The target is the damage-inducible protein DinB from Gammaproteobacteria.

Target sequence: MLAALFEFKAKSNREILSDLAKSGLDASHPDGLTAIRTMNHTHVVDQIFRAHLTGTTHRYAAANTPETPALADLATHISELDAWYIEYAASLTAAQLQEQIVFTFTDGKPGRMSREEMLLHVITHGAYHRGAVGLILFRQGTTPPAETFTRYLHEAEPARRQ

Starting nanobody, numbered sequentially along the chain: QVQLQESGGGLVQAGGSLRLSCAASGSISSDDIMGWYRQAPGKQRELVAVIVNKQIAYADSVKGRFTISRDNAKNTVYLQMDSLRPEDTAVYYCNALRLDGDILEYWGQGTQVTVSS

Here is the predicted structure of the unmutated complex.
């Protein structure tokens, strides 16, 4: 189930970033700047959690960057990281999902979570922020992409839905 | 907890200038998106300017006339409004948006700007 959730996350990210690009909202527009920085925040958090999940270090002192990336560059980097999460989630055994990982939050406080809990955070956190970007697009007159996991499963696994 | 307080509104003649201030109490980071919205009677609230770190963006309707700036030492955001027009008449709201784990949004109470012809 986690692999399907990360495939859905990757699809949802591609759709909303494509719609943001087509909207003409860039960092010179206040709503464009807000939307791009919101998606950049999710990308920074996903990189931080990849470091925690793999026992490597990261360089982030905060959950965003001082500079706002170009939208095209951000979309490429998110796509690459989404592909990594899909493969990672598919590679884990049940025992590995339950393993506790000790890490340090960006504010210096200690954290302890299972791999499964960390992966569910990445999923739910991304969905929350895509909702905020979707509202920005809606106010600009664009219908945001539907983010409906149940409909995705009907399309991806039609034999299971009969 | 963050509280935002606007000041500097008032009545001004067309072509005049006003400077709005938004003082923040509590913990505000330079990575928070600070902005100004306005709402004219019977209209929807619109975003007119934002600042995050040193990056700034303006709505087309105010470009070249309004300037947003930030003084991190005073925890204050400013909106310098020049060449004011009657259509700039609105309640102006300060807003802070924090993107650090959750979306946390804070609003000031608003300050009235009235531009007379």
């Amino acid at each position: 189930m986690l692999a399907a959730l990360f495939e859905f996350k990757a699809k949802s990210n591609r759709e909303i970033l494509s719609d943001l690009a087509k909207s003409g909202l860039d960092a010179s527009h206040p709503d464009g700047l807000t939307a791009i920085r919101t998606m950049n925040h999710t990308h920074v958090v996903d990189q931080i959690f990849r470091a925690h999940l793999t026992g490597t270090t990261h360089r982030y002192a905060a959950a965003n960057t001082p500079e706002t990336p170009a939208l095209a560059d951000l979309a490429t980097h998110i796509s690459e990281l989404d592909a990594w999460y899909i493969e990672y989630a598919a590679s884990l055994t049940a025992a590995q999902l339950q393993e506790q990982i000790v890490f340090t939050f960006t504010d210096g406080k200690p954290g302890r979570m299972s791999r499964e809990e960390m992966l569910l955070h990445v999923i739910t956190h991304g969905a929350y922020h895509r909702g905020a970007v979707g509202l920005i697009l809606f106010r600009q007159g664009t219908t945001p992409p539907a983010e409906t996991f149940t409909r995705y499963l009907h399309e991806a696994e039609p034999a299971r839905r009969q | 907890q963050v509280q935002l307080q606007e000041s500097g509104g008032g009545l001004v003649q067309a072509g005049g200038s006003l400077r709005l201030s938004c003082a923040a109490s509590g913990s505000i980071s330079s990575d928070d998106i600070m902005g100004w919205y306005r709402q004219a009677p019977g209209k929807q609230r619109e975003l007119v300017a934002v600042i995050v770190n040193k990056q700034i963006a303006y709505a087309d309707s105010v470009k070249g006339r309004f300037t947003i700036s930030r003084d991190n030492a005073k925890n204050t955001v400013y909106l310098q409004m020049d060449s004011l027009r009657p259509e700039d008449t609105a309640v102006y709201y300060c807003n802070a948006l924090r993107l650090d784990g959750d979306i946390l949004e804070y609003w000031g109470q608003g300050t009235q700007v009235t531009v007379s012809s």

All structures here were modeled, and the effects on binding are estimates that no experiment has tested.

## Design 1: D31F+I33L+D102T

In the nanobody's CDR1, Ile33 rested against target Thr34 and Arg37, while Asp31 grazed target Arg37, Ala62 and Pro66. Asp102 in CDR3 brushed target Tyr128 and His129.

Replacing all three was predicted to diminish binding, so the starting sequence remained the reference, the best design so far. The variant could not be placed reliably on the target, leaving no contacts to explain the loss.

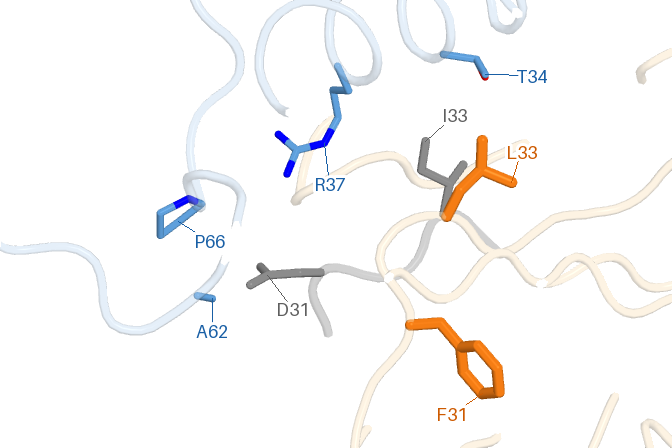
D31F and I33L are overlaid on the reference pose, with old side chains in gray, new ones in orange and target Thr34, Arg37, Ala62 and Pro66 in blue. In every panel, a dashed line is a polar contact in that particular model; only those that persist from model to model count as bonds in the text.

## Design 2: L99Q+D102Q

Two CDR3 residues became glutamine. Leu99 had packed against target Thr38 and His41, with a backbone hydrogen bond to the latter, whereas Asp102 was peripheral.

Predicted affinity fell sharply. No dependable binding geometry emerged, though a polar amide may be a poor substitute for leucine's nonpolar surface against this helix.

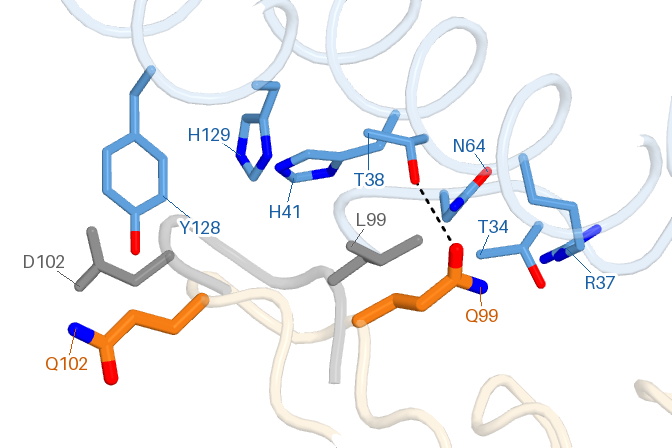
L99Q and D102Q are shown with target Thr38, His41, Tyr128, His129 and their neighbors.

## Design 3: Q55N+A59L

In CDR2, Gln55 lay against target Leu33 and hydrogen-bonded to target Thr68. The nearby Ala59 scarcely reached target Pro30.

The pair was predicted to boost binding greatly, and this design became the reference. Asn55 kept glutamine's contacts and added a hydrogen bond to the backbone of target Pro66, which the binder's Asn53 gave up. Leu59 settled against target His29. The shorter amide probably suited this target loop, and leucine offered more packing surface, but their contributions could not be separated.

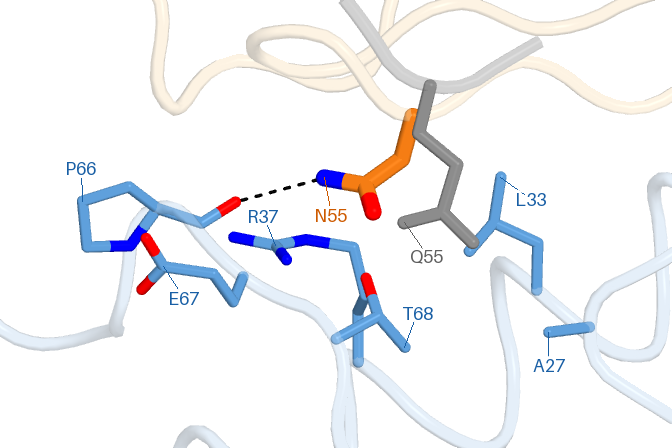
Q55N is shown among target residues including Leu33, Pro66 and Thr68.

## Design 4: I33D+A57G+L97M

The binder's Ile33 leaned on target Thr34, which Leu97 in CDR3 only skimmed. Ala57 in CDR2 nestled among target Ser28, His29, Pro30 and Leu33.

These mutations were predicted to diminish binding severely, and modeling found no convincing pose. Plausible causes include placing a charge at a packing position and removing alanine's close-fitting methyl group.

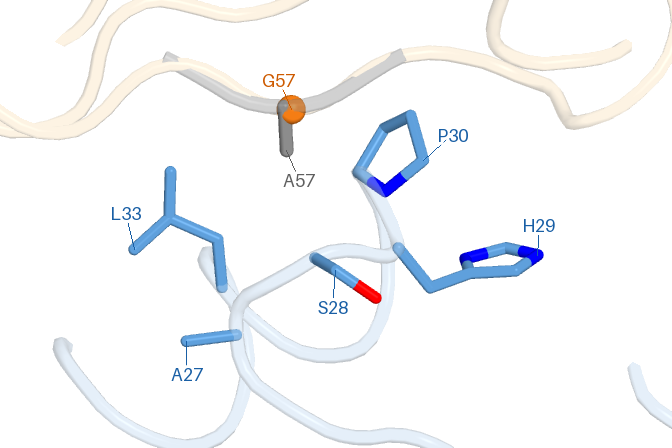
A57G is overlaid on the reference pose beside target Ala27, Ser28, His29, Pro30 and Leu33.

## Design 5: G101N+D102G

Both CDR3 residues lightly touched target Tyr128 and His129, and Gly101 also approached target His41 and His125.

Predicted affinity rose, and both mutations were carried forward. Asn101 packed against target His121, while Gly102 stayed peripheral. The backbone of the binder's Asp100 gained hydrogen bonds to target His41, His125 and His129, although binder Val50 lost its packing with target Leu33. Moving the flexible glycine along by one position may have let the loop settle against the histidines.

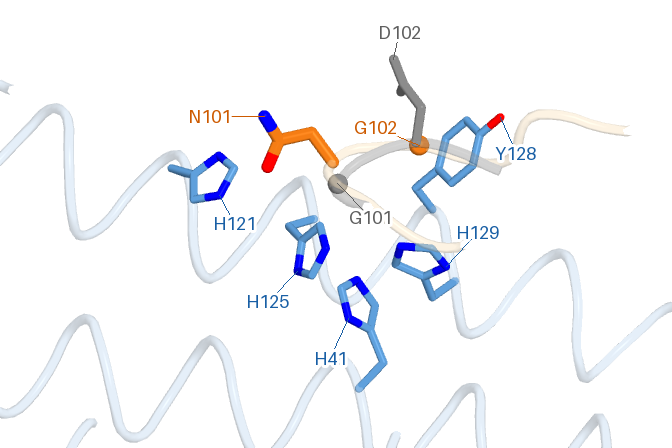
G101N and D102G appear with target His41, His121, His125, Tyr128 and His129.

## Design 6: N53I+D100T+I103Y

Asn53 in CDR2 sat against target Pro66. In CDR3, Asp100 made its backbone bonds to the target histidines, and Ile103 packed against target Tyr128 and His129, with a backbone hydrogen bond to that tyrosine.

Predicted to boost binding, this combination became the new reference. Ile53 stayed on the proline, and Tyr103 kept the backbone bond while spanning target Thr38, Tyr128 and Ala132. Thr100 lacked the histidine bonds. Elsewhere, binder Leu99 reached target Arg37, and binder Val50 replaced Val52 against target Leu33. Broader nonpolar packing may have outweighed the lost hydrogen bonds.

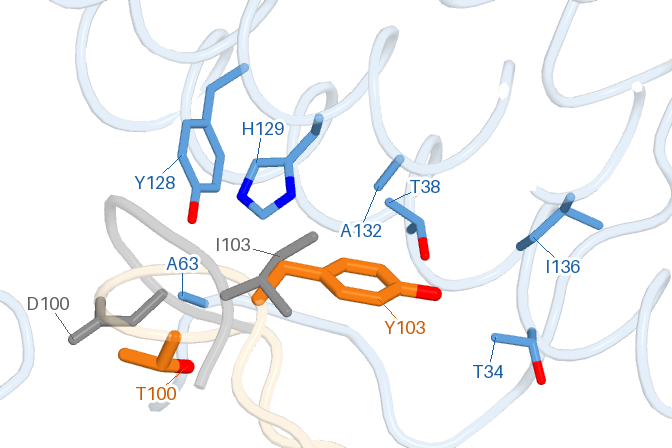
I103Y and D100T are drawn with target residues including Thr38, Ala63, Tyr128, His129 and Ala132.

## Design 7: D31V+L59M

Both binder residues lay at the fringe of the reference interface, Asp31 by target Ala62 and Leu59 by target His29 and Pro30.

The result was a fall in predicted affinity. Val31 made no consistent contact, and Met59 only brushed target Pro30. Binder Asp32 gained a salt bridge to target Arg37 and a hydrogen bond to target Asn64. These apparently failed to compensate as binder Asn55 lost its bond to target Pro66 and binder Leu99 slipped off the arginine.

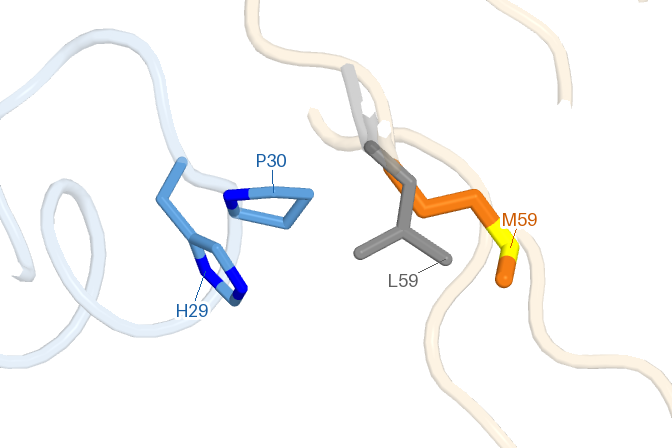
L59M is shown beside target His29 and Pro30.

## Design 8: I33V+L59N

The binder's Ile33 fitted against target Thr34 and Arg37, and its Leu59 skimmed target His29 and Pro30.

With valine and asparagine in their places, predicted affinity fell steeply. Val33 only grazed target Thr34, and Asn59 hardly met target Pro30. Binder Leu99 lost its packing against target Thr38 and His41, though binder Thr100 now leaned on that histidine. Valine may be too short to reach the helix well, but the polar residue at 59 could also have contributed.

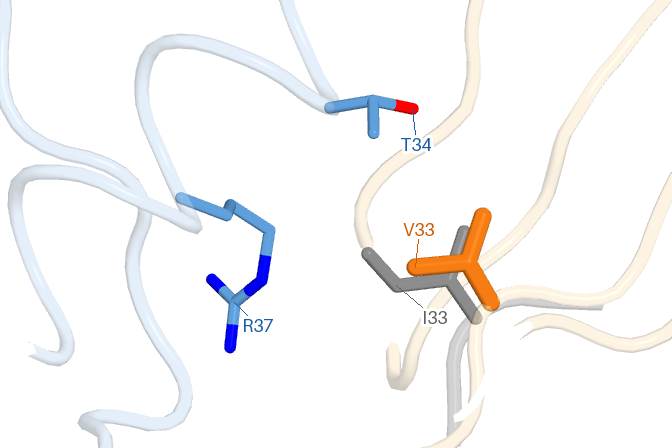
I33V appears next to target Thr34 and Arg37.

## Design 9: N55Q+Y103I

Two binder positions returned to their starting residues. Asn55 had contacted target Leu33 and hydrogen-bonded to target Pro66 and Thr68, while Tyr103 had covered target Thr38, Tyr128 and Ala132.

The reversion was predicted to diminish binding. Gln55 still bonded to target Thr68 but missed the loop's backbone, and Ile103 packed only against target Tyr128 and His129. Binder Thr100 gained backbone bonds to target His41 and His125, which seemingly could not replace the short amide's fit and the ring's reach.

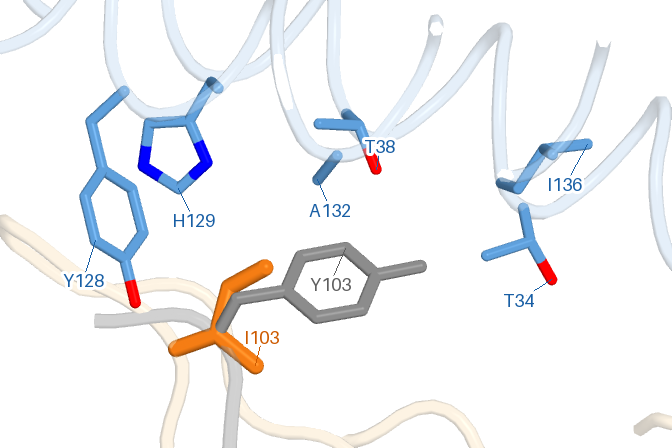
Y103I is shown with target Thr34, Thr38, Tyr128, His129, Ala132 and Ile136.

## Design 10: I53N+G102P

Ile53 in CDR2 rested on target Pro66, and Gly102 in CDR3 made glancing contact with target Tyr128 and His129.

Predicted affinity fell far below that of the reference. Asn53 still met the target proline, and Pro102 stayed marginal. Binder Leu99 came off target His41, while binder Tyr103 left target Thr38 and hydrogen-bonded to target His129. Proline's rigid backbone may have reshaped CDR3, alongside any cost of making position 53 polar.

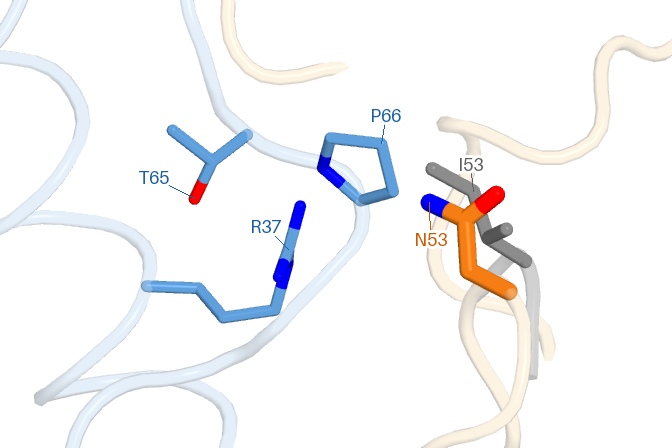
I53N is drawn beside target Arg37, Thr65 and Pro66.

## Design 11: I53N+L59A

The same mutation opposite target Pro66 was paired with trimming binder Leu59, which lay loosely by target His29 and Pro30.

This was predicted to diminish binding greatly. Asn53 retained the proline contact, and Ala59 grazed target Pro30. Binder Leu47 and Tyr103 lost packing with target Asp31 and Thr38, respectively, and binder Asn55 lost its bond to the backbone of target Thr68. Two large losses sharing I53N suggest that a nonpolar side chain better suits target Pro66, although neither design isolated it.

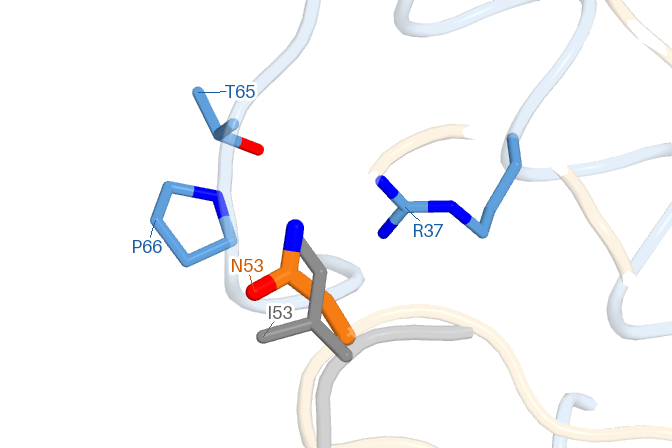
This design's I53N appears with target Arg37, Thr65 and Pro66.

## Design 12: L59V+T100S

Two lightly engaged binder residues were shortened: Leu59, near target His29 and Pro30, and Thr100, near target His41 and Ala63.

A large fall in predicted affinity followed. Val59 actually packed against target Pro30, and Ser100 remained marginal, so the local contacts explain little. The cost may have been indirect, since binder Leu99 left target His41 and the backbone bond to target Tyr128 shifted from binder Tyr103 to Gly102.

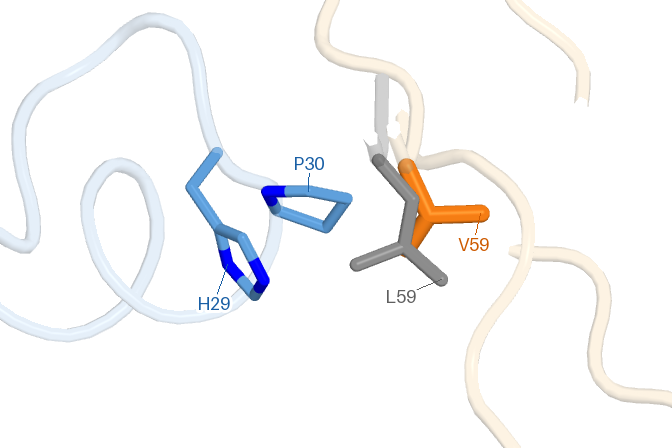
L59V is shown next to target His29 and Pro30.

## Design 13: A57P+L59F+T100A

Binder Ala57 was tucked against target Ser28, His29, Pro30 and Leu33. Binder Leu59 skirted the same loop, and Thr100 in CDR3 brushed target His41 and Ala63.

Together, the mutations were predicted to diminish binding drastically. Without a reliable pose the cause is uncertain, but proline and bulky phenylalanine might have distorted or crowded this face of CDR2.

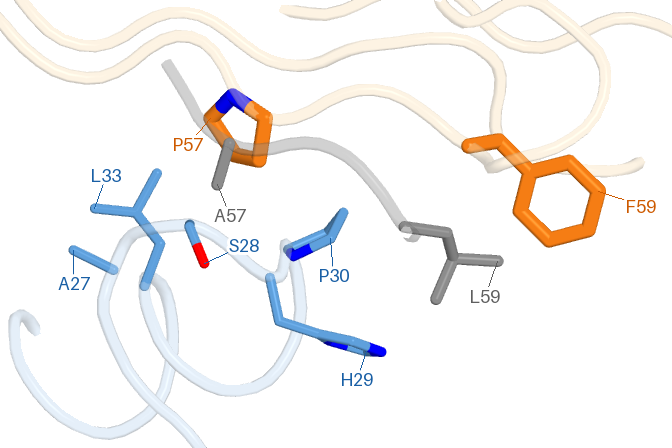
A57P and L59F appear with target Ala27, Ser28, His29, Pro30 and Leu33.

## Design 14: L99V+G102K

In CDR3, Leu99 lay across target Arg37, Thr38 and His41, while Gly102 skimmed target Tyr128 and His129.

Predicted affinity fell by a wide margin. Val99 retained only the threonine contact, and Lys102 scarcely touched target Tyr128. Binder Tyr103 came off target Thr38, although binder Thr100 gained a backbone bond to target His129. Valine probably lacked leucine's reach, and losing glycine may have constrained the loop.

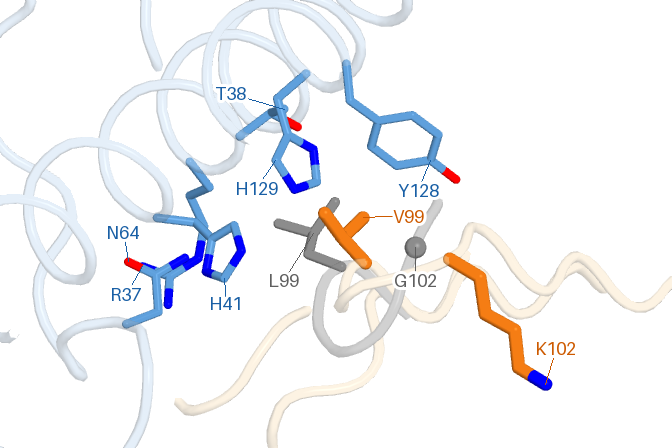
L99V and G102K are drawn with target Arg37, Thr38, His41, Asn64, Tyr128 and His129.

## Design 15: I56F+L99Q+G102A

Ile56 in CDR2 grazed target Ala27 and Leu33. It was mutated along with CDR3's Leu99, packed on the target helix, and Gly102, near target Tyr128 and His129.

The trio was predicted to diminish binding. Phe56 and Ala102 remained peripheral. Gln99 packed against target Arg37 and hydrogen-bonded to target Thr38 but missed target His41, and binder Tyr103 again left the threonine. Glutamine seemed to replace leucine only in part, with the added aromatic ring offering little in return.

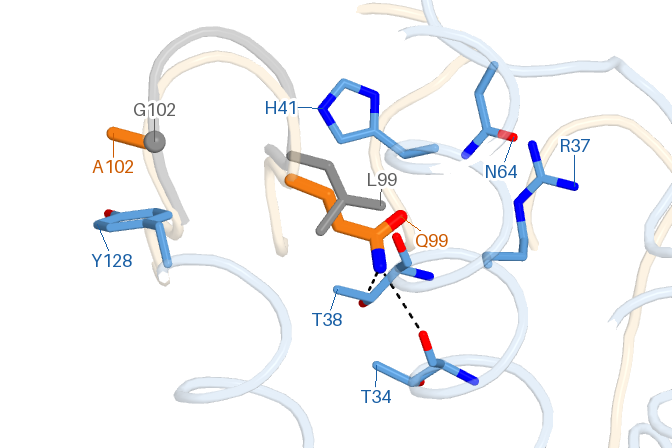
L99Q and G102A are shown among target residues including Arg37, Thr38, His41 and Tyr128.

## Design 16: N55I+T100S+G102D

Binder Asn55 leaned on target Leu33 and hydrogen-bonded to target Pro66 and Thr68. In CDR3, Thr100 lightly touched target His41 and Ala63, as Gly102 did target Tyr128 and His129.

Here predicted affinity fell heavily. Ile55 kept the leucine contact, but its side chain could form no hydrogen bonds. Ser100 gained a backbone bond to target His41, Asp102 found no stable partner, and binder Tyr103 lost both its packing with target Thr38 and its bond to target Tyr128. Both CDRs probably contributed to the loss.

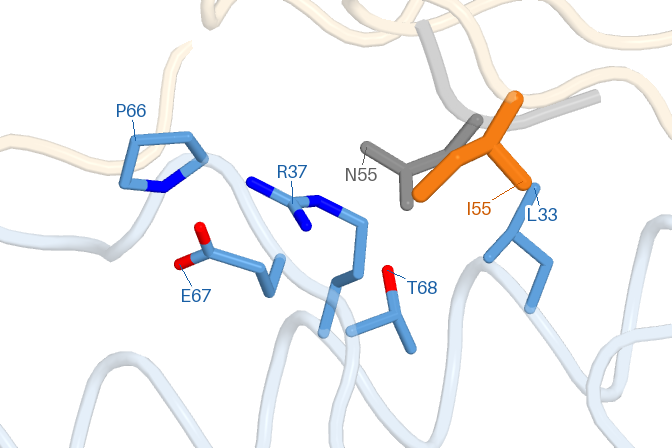
N55I appears beside target Leu33, Arg37, Pro66, Glu67 and Thr68.

## What the predictions favor

Design 6 was the best overall, carrying N53I+Q55N+A59L+D100T+G101N+D102G+I103Y. Its interface was modeled with confidence, and its predicted affinity was far above that of the starting nanobody.

Final sequence: QVQLQESGGGLVQAGGSLRLSCAASGSISSDDIMGWYRQAPGKQRELVAVIVIKNIAYLDSVKGRFTISRDNAKNTVYLQMDSLRPEDTAVYYCNALRLTNGYLEYWGQGTQVTVSS

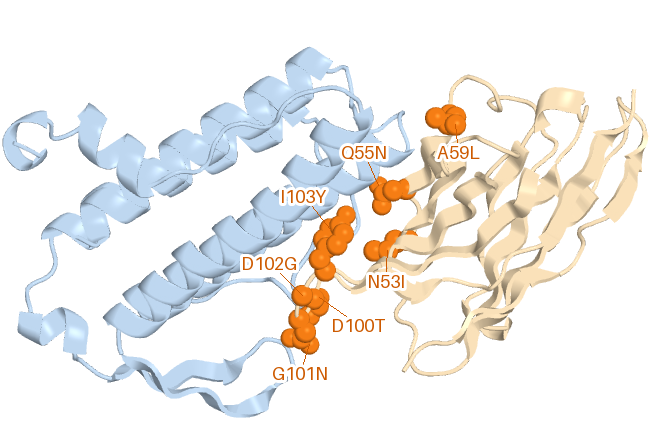
The final complex is shown with the target in pale blue, the binder in pale orange and the mutated side chains as orange spheres.

The predictions favor a largely nonpolar binding face with a precisely placed polar side chain. On the target helix bearing Thr34, Arg37, Thr38 and His41, they favor aliphatic residues with enough reach, namely binder Ile33 and Leu99, supported by Val52. A large aromatic residue, binder Tyr103, links that helix to target Tyr128 and Ala132. Around target Pro30, the favored binder offers small Ala57 alongside nonpolar Leu47 and Val50. At the target's Pro66 to Thr68 loop, it uses Ile53 for packing and the short amide of Asn55 for hydrogen bonds.

The binder's Leu59 and Gly102 appear worth keeping despite their slight contacts, since every design that replaced either lost predicted affinity. The models also argue against shorter or polar residues at binder positions 33 and 99, glycine or proline at 57, and trading away packing for extra polar contacts. Because mutations were always made in groups, each of these single-position preferences remains an inference.